Substitutions in a nanobody designed against a Sel1 repeat protein

The target is a Sel1 repeat protein from the bacterial family Piscirickettsiaceae, or possibly one domain of it. The site addressed by the binder, a nanobody (VHH), is mostly helical and mixes hydrophobic and charged side chains.

Target sequence: MLALPLQTRASSLQAGVDAFADKDYAQAFKIFKHRSLQGDAIAQFGLAKMYRQGLGMPTDFSKALKWYQKAAQQNYAVAMSHLGEMYEQGLGVQANTETARNWYRMACSNRCSDGCRHLKRLDQTIGH

Starting nanobody: QVQLQESGGGLVQAGGSLRLSCAASGRTFIIGIMGWFRQAPGKEREFVAAIRLLDGDTKYVDSVKGRFTISRDNSKNTVYLEMNSLKPEDTAVYYCGADQSDESPLDDEENYDYWGQGTQVTVSS

Predicted starting complex, target first:
Amino acid sequence: MLALPLQTRASSLQAGVDAFADKDYAQAFKIFKHRSLQGDAIAQFGLAKMYRQGLGMPTDFSKALKWYQKAAQQNYAVAMSHLGEMYEQGLGVQANTETARNWYRMACSNRCSDGCRHLKRLDQTIGH
Amino acid sequence: QVQLQESGGGLVQAGGSLRLSCAASGRTFIIGIMGWFRQAPGKEREFVAAIRLLDGDTKYVDSVKGRFTISRDNSKNTVYLEMNSLKPEDTAVYYCGADQSDESPLDDEENYDYWGQGTQVTVSS
């Protein structure tokens, strides 16, 4: 394999995040897609977010679900929280609050404050 | 695992400047939130400033706006707090916090799961 660390190359994950922050979505997509195919869970999350929000391409909830699921299967907690949102809102799937709650609980258990906040919000809405 | 180490504190006269650093050791925060909180003697910890790493969004407590600037050097896994026009009421232990978050409010300390040990800032009159 190459002698150089992957993070020193032009397609590093950080380069994808920098492109995203600069709103260079063409470059962000290229980097996130490349690294997602290599199994990088953070890149898979980034790619899913772009599909969910239509950043640099038309919105595609089916592809967003696919890539969020792959990142979540690698225990990336931020992706679990976003899956919860998609199930809660019925984006690309039929809405299901209990499935959403389970995803939020998993994200919270994996130290993602987004999941804890969503879980807390759902617990409060049950009482009305 | 993420470990956070603050540095750059010290004694400074009123009107002076300091630059605090928060270096992450171990896994780099590429997506998340990082922020500064402070605790003066006998007071509760309060929010100072924070940044969302994916989009660069920032928030400051009103009492430091225009005087403090939060920034990040991605190549060094470090977040900075540039403190200018310091006042005696800025005297506190400053803590760096971090969390894996895409959406959580920046100014709520309950959203931060990782904390440094703190660095003392003392502003003499």
């Amino acid at each position: 394999m190459l002698a150089l660390p992957l993070q020193t190359r032009a397609s590093s994950l950080q380069a994808g995040v920098d492109a995203f922050a600069d709103k260079d979505y063409a470059q962000a997509f290229k980097i996130f897609k490349h690294r997602s195919l290599q199994g990088d869970a953070i890149a898979q999350f980034g790619l899913a977010k772009m599909y969910r929000q239509g950043l640099g391409m038309p919105t595609d909830f089916s592809k967003a679900l696919k890539w969020y699921q792959k990142a979540a299967q690698q225990n990336y907690a931020v992706a679990m929280s976003h899956l919860g949102e998609m199930y809660e809102q019925g984006l690309g799937v039929q809405a299901n609050t209990e499935t959403a709650r389970n995803w939020y609980r998993m994200a919270c258990s994996n130290r993602c404050s987004d999941g804890c906040r969503h879980l807390k919000r759902l617990d409060q809405t049950i009482g009305h | 695992q993420v470990q956070l180490q603050e540095s750059g504190g010290g004694l400074v006269q009123a009107g002076g400047s300091l630059r605090l650093s928060c270096a992450a050791s171990g896994r780099t925060f590429i997506i998340g939130i990082m922020g500064w909180f402070r605790q003066a003697p006998g007071k509760e910890r309060e929010f100072v400033a924070a940044i969302r790493l994916l989009d660069g969004d920032t928030k400051y407590v009103d009492s430091v706006k225009g005087r403090f600037t939060i920034s990040r050097d991605n190549s060094k896994n470090t977040v900075y707090l540039e403190m200018n026009s310091l006042k005696p009421e800025d005297t506190a232990v400053y803590y760096c916090g971090a969390d894996q978050s895409d959406e959580s409010p920046l100014d709520d300390e309950e959203n931060y799961d990782y904390w440094g040990q703190g660095t003392q800032v003392t502003v003499s009159s």

Residues are numbered sequentially along each chain, with no antibody numbering scheme. Every structure and binding outcome here is computed, and none is measured. Each step modifies the running best, initially the starting nanobody, and is compared with it.

What does I30L+D55E+Q100H, one substitution in each CDR loop, do to the starting nanobody?

Prediction: It scores above the start and becomes the running best. In CDR1, L30 keeps isoleucine's contacts with target L13 and V17 and also reaches Q14. In CDR2, D55 has no stable partner, whereas the longer E55 forms a salt bridge with target K49. In CDR3, Q100 only grazes the surface, but H100 rests against target C112. Any of these gains could contribute.

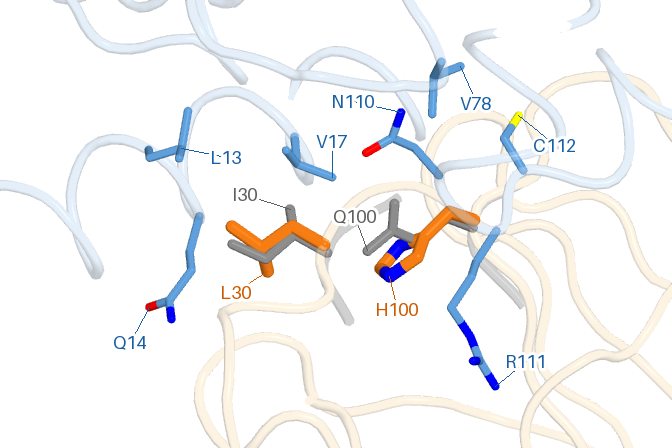
Q100H and I30L are shown near target L13, Q14, V17 and C112, with old side chains gray, new ones orange and target residues blue. Only one of the repeated predictions is pictured each time, with dashes for its possible hydrogen bonds; the text goes by what most predictions agree on, which may be fewer bonds.

How does L30I+D108R+D113L compare with the running best?

Prediction: It comes out level and is not kept. Binder I30 gives up target Q14, and CDR3 position 108 makes no lasting contact with either charge. Binder L113 loses aspartate's salt bridge to target R111, but lies against R111 and S113 and hydrogen-bonds to R111 through its backbone. These contacts may offset the losses.

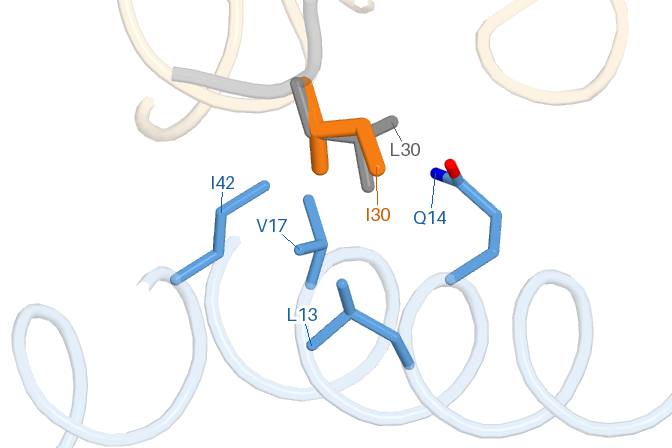
L30I is shown with target L13, Q14, V17 and I42.

What follows from D99S+S104R in CDR3?

Prediction: The pair is predicted to be harmless but no help, so the running best stands. Binder S99 loses aspartate's hydrogen bonds to target S113. Binder R104 trades serine's hydrogen bonds to target S113 and D114 for packing against D114 and the like-charged R117. Elsewhere, binder E103 gains a salt bridge with target K49, one of several shifts that may compensate.

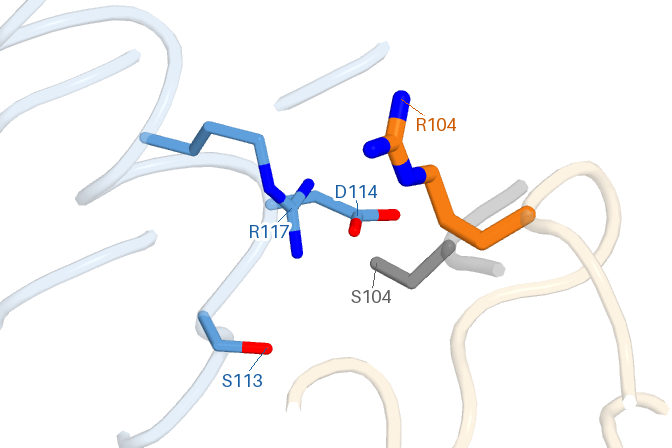
S104R is shown with target S113, D114 and R117.

How does I31W+L53Y, which puts aromatic rings in CDR1 and CDR2, fare?

Prediction: It scores below the running best and is dropped. Binder I31 sits against target I42 and F45, while tryptophan spreads across a wider patch including F20, F32, F45 and Y76. Binder L53 only brushes target V17, and Y53 finds no stable partner. Meanwhile, binder L54 loses contact with target K49, and framework N74 loses its hydrogen bond to target D18. The added bulk may displace its neighbours, so a residue that touches more need not make a better design.

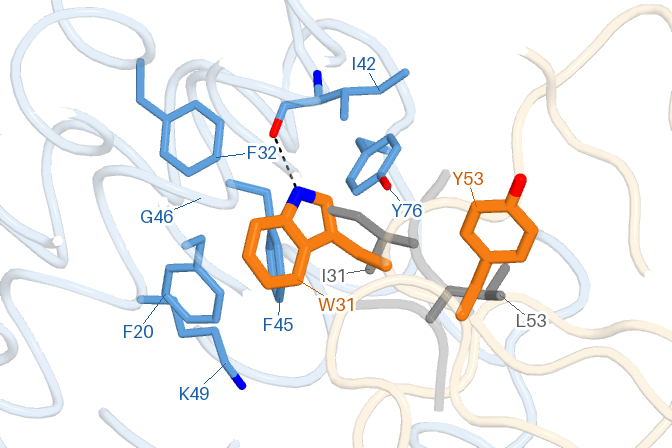
I31W and L53Y are shown with target F20, F32, I42, F45, K49 and Y76.

What is the effect of S104D+P105Q+N111L in CDR3?

Prediction: Predicted affinity is far lower, and the variant is discarded. Binder D104 loses serine's hydrogen bonds to target S113 and D114. Binder Q105 loses proline's contact with target R117, although binder L111 now touches that arginine. Since arginine is tolerated at binder position 104, repulsion between the new aspartate and target D114 is a plausible cause, as is losing the rigid proline.

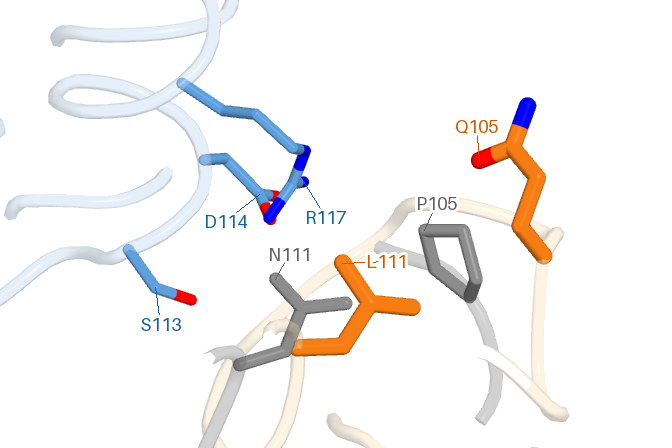
N111L and P105Q are shown with target S113, D114 and R117.

What does L30I+D113L do when binder D108 is left alone?

Prediction: It scores about the same as the running best, which stays. Binder I30 touches target L13 and I42, where leucine touches L13, Q14 and V17. Binder L113 again replaces the salt bridge to target R111 with a backbone hydrogen bond and wider packing. The matching outcomes with and without D108R suggest that the charge at that position matters little.

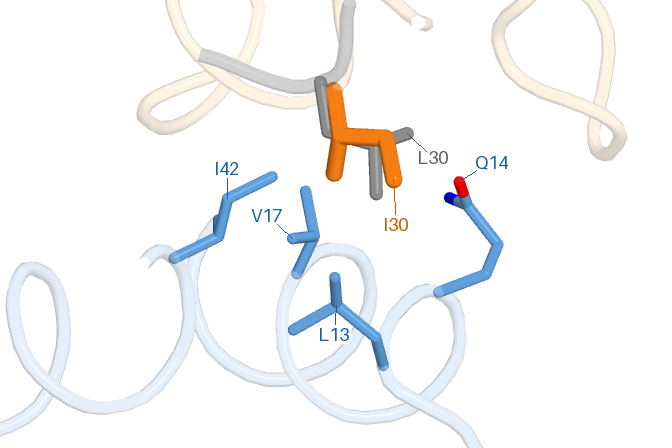
L30I is shown beside target L13, Q14, V17 and I42.

How does the design respond to L54I+S101K?

Prediction: The pair is predicted to impair binding severely and is rejected. In the running best, L54 of CDR2 nestles against target V17, F20 and K49, and S101 of CDR3 hydrogen-bonds to target D114. The variant cannot be placed reliably on the target, so its contacts are unknown and neither substitution can be singled out.

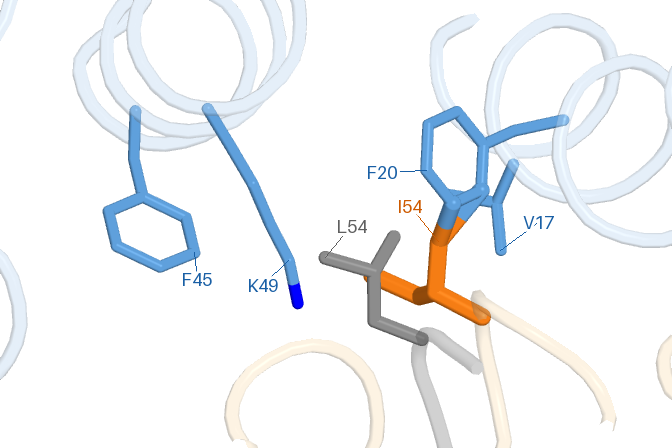
L54I is shown with target V17, F20, F45 and K49.

What about S101Y on its own?

Prediction: It comes out far behind and is not kept. With tyrosine replacing the serine that bonds to target D114, the complex has no dependable modelled arrangement. One substitution here is thus enough for a large loss, probably because the ring lacks room.

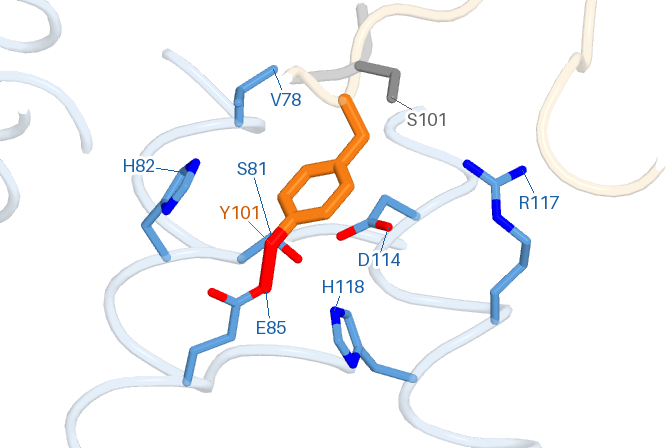
S101Y is shown with target V78, H82, E85, D114 and H118.

What does Y114I, at the end of CDR3, change?

Prediction: It is predicted to improve binding and joins the running best. Binder Y114 leans on target R111, while I114 has no persistent contact with the target. The contacts do not explain this gain.

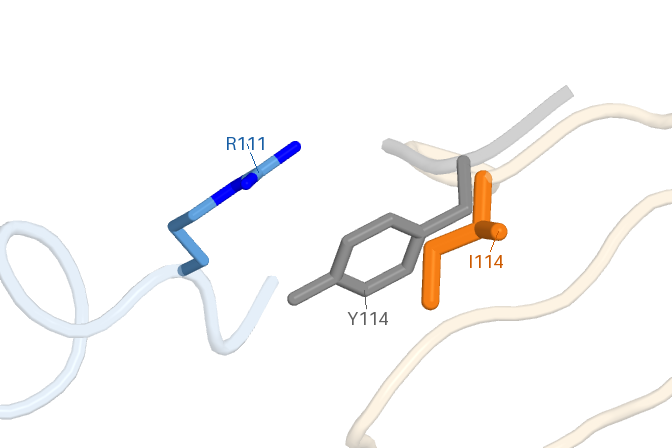
Y114I is shown with target R111.

How does E103T in CDR3 fare?

Prediction: Predicted affinity is essentially unchanged, so glutamate stays. Binder E103 touches target H82 and hydrogen-bonds to H118, but lies near the target's acidic E85 and D114. Threonine gives up both histidine contacts, sheds the negative charge and adds a side-chain hydrogen bond to target D114. The gains and losses appear to cancel.

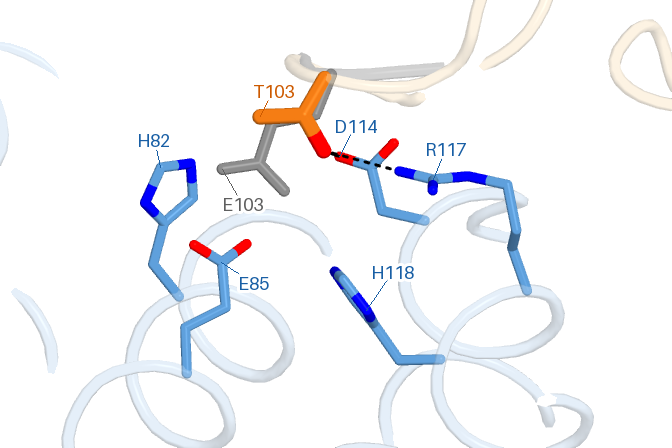
E103T is shown with target H82, E85, D114 and H118.

What happens with L54F+D102F?

Prediction: The variant scores far below the running best and is set aside. Binder L54 lies against target V17, F20, F45 and K49. Binder D102, in CDR3, forms a salt bridge with target K49 and a hydrogen bond with H82, neither of which a phenylalanine side chain can supply. No trustworthy pose emerges, so lost polar bonds and crowding are both only possible explanations.

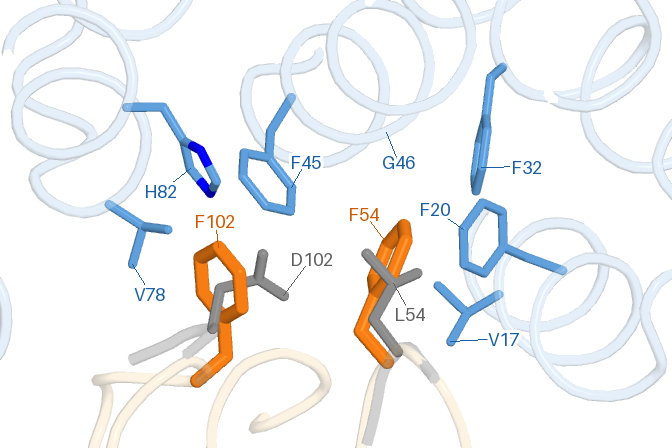
L54F and D102F are shown with target V17, F20, F45, V78 and H82.

Where does I31V+S101A+P105E leave the design?

Prediction: It falls far behind in the prediction and is not carried forward. The shorter binder V31 keeps target F45 but loses I42. Binder A101 only skims target D114 and its neighbours, as serine does in this model of the running best, but it has no hydroxyl to offer. Binder E105 loses proline's packing against target R117, despite its complementary charge. This step alone cannot apportion the loss.

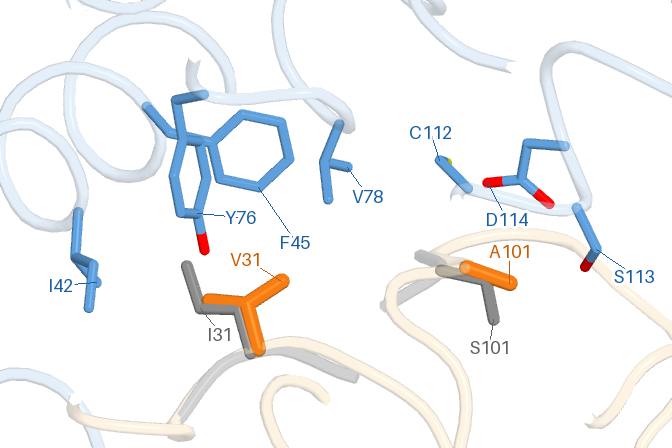
I31V and S101A are shown with target I42, F45, S113 and D114.

How does I31V+E103D compare?

Prediction: The pair scores level with the running best, which is retained. Binder V31 again loses target I42. Binder D103 exchanges glutamate's contacts with target H82 and H118 for a salt bridge to R117, while staying near the target's E85 and D114. Valine's tolerance here suggests that the previous step's loss owes more to S101A, P105E or both.

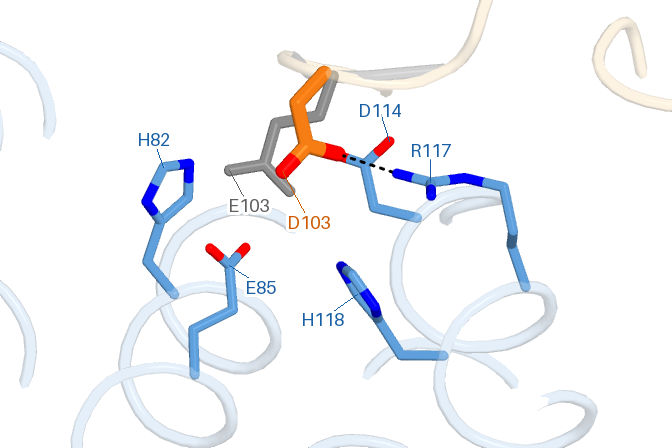
E103D is shown with target H82, E85, D114, R117 and H118.

What does D99Y+H100L do in CDR3?

Prediction: It comes out ahead and becomes the running best. Binder Y99 stays against target S113 without aspartate's hydrogen bonds. Binder H100 makes only glancing contact in the preceding running best, whereas L100 settles on target V78 and C112. Binder I31 also gains target Y76 and V78. Better hydrophobic packing plausibly outweighs the lost bonds, though neither substitution is tested alone.

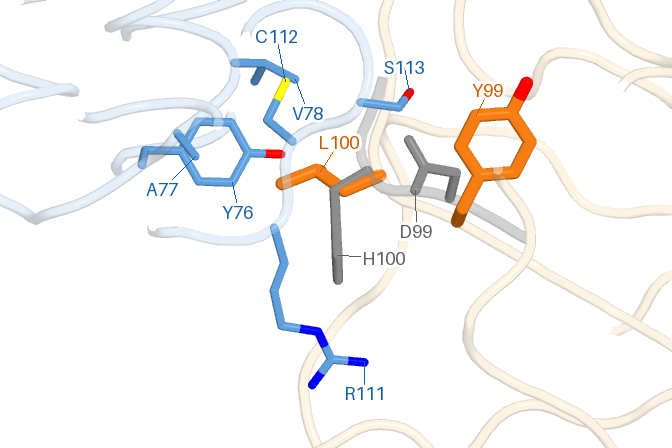
H100L and D99Y are shown with target Y76, V78, C112 and S113.

What is the effect of L100K?

Prediction: It is predicted to be harmful, so leucine stays. Lysine leaves target V78 and C112, lies along target R111 and makes hydrogen bonds with target N110 and S113. These polar contacts apparently do not repay the loss of leucine's fit on a nonpolar patch.

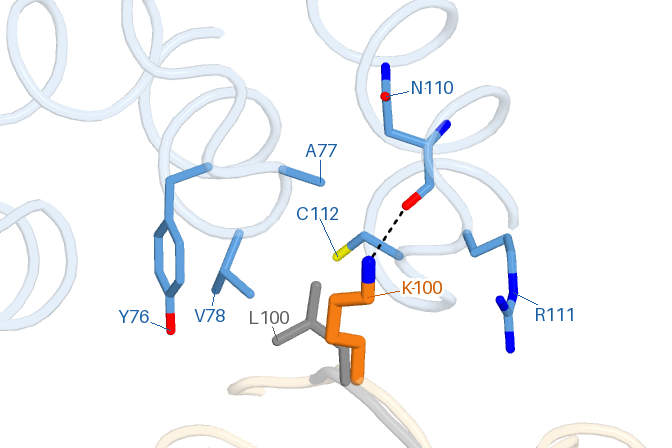
L100K is shown with target V78, N110, R111 and C112.

How does Y99H+S101H+D102Y fare?

Prediction: Predicted affinity is much lower, and the running best stands. The replaced side chains supply packing on target S113 (binder Y99), a hydrogen bond to target D114 (binder S101), and polar bonds to target K49 and H82 (binder D102). The variant's placement is too uncertain to read contacts from. Rings at binder positions 101 and 102 may crowd the interface, consistent with the earlier steps there.

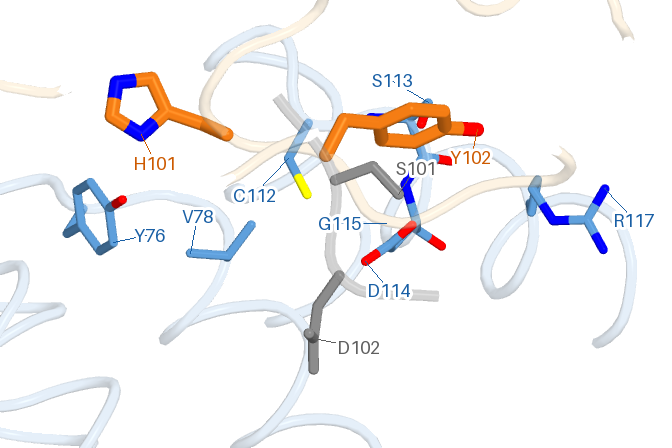
D102Y and S101H are shown with the variant laid onto the earlier design's pose, near target Y76, V78, D114 and R117.

What does S101N do by itself?

Prediction: It scores far below the running best and is not adopted. Asparagine still hydrogen-bonds to target D114 and adds packing against it and V78. However, binder I31 loses target Y76 and V78, binder Y99 loses target S113, and CDR2 picks up new contacts. Even a modestly larger side chain seems to shift how the nanobody sits.

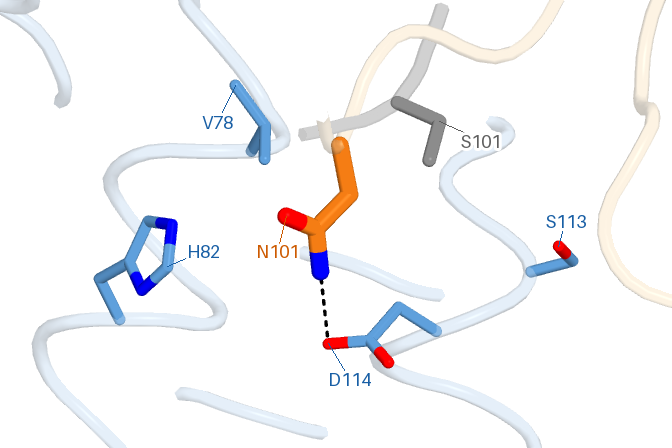
S101N is shown with target V78, H82, S113 and D114.

The best design overall carries I30L+D55E+D99Y+Q100L+Y114I. It scores far above the starting nanobody, and its interface is predicted with confidence.

Final nanobody: QVQLQESGGGLVQAGGSLRLSCAASGRTFLIGIMGWFRQAPGKEREFVAAIRLLEGDTKYVDSVKGRFTISRDNSKNTVYLEMNSLKPEDTAVYYCGAYLSDESPLDDEENYDIWGQGTQVTVSS

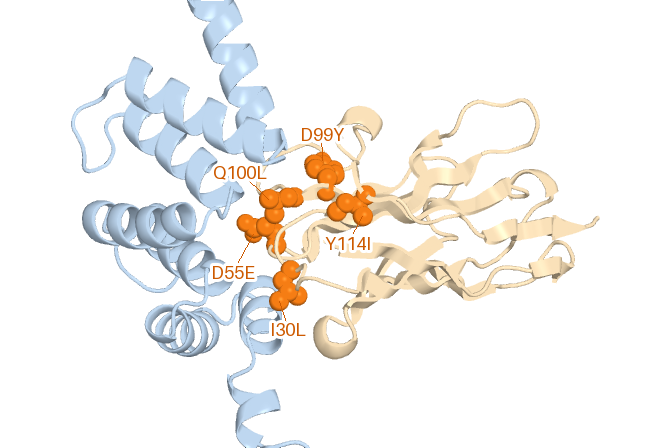
The whole final complex is shown with the target pale blue, the binder pale orange and side chains that differ from the start as orange spheres.

Against this target, the predictions favor medium-sized aliphatic side chains on the nonpolar patches. Binder L30 covers target L13 and V17, binder I31 covers target I42, F45, Y76 and V78, binder L54 meets target V17 and F20, and binder L100 meets target V78 and C112. In combinations, the binder tolerates isoleucine at 30 and valine at 31.

They also favor acidic binder residues at 55 and 102, facing target K49, and a small serine at 101, facing target D114. The evidence is firmest for binder S101, where two single substitutions each cause a large predicted loss. Binder L54, D102 and P105, the last resting on target R117, look worth keeping, although they are only changed alongside other residues. Binder positions 99, 103, 108 and 113 are more permissive, and isoleucine is preferred to tyrosine at 114 for no evident reason.

In the binder, the predictions argue against enlarging S101 or putting lysine at 100 and, less directly, against aromatic rings at 31, 54 or 102 and an acid at 104. They tend to favor added contacts that leave the surrounding packing in place.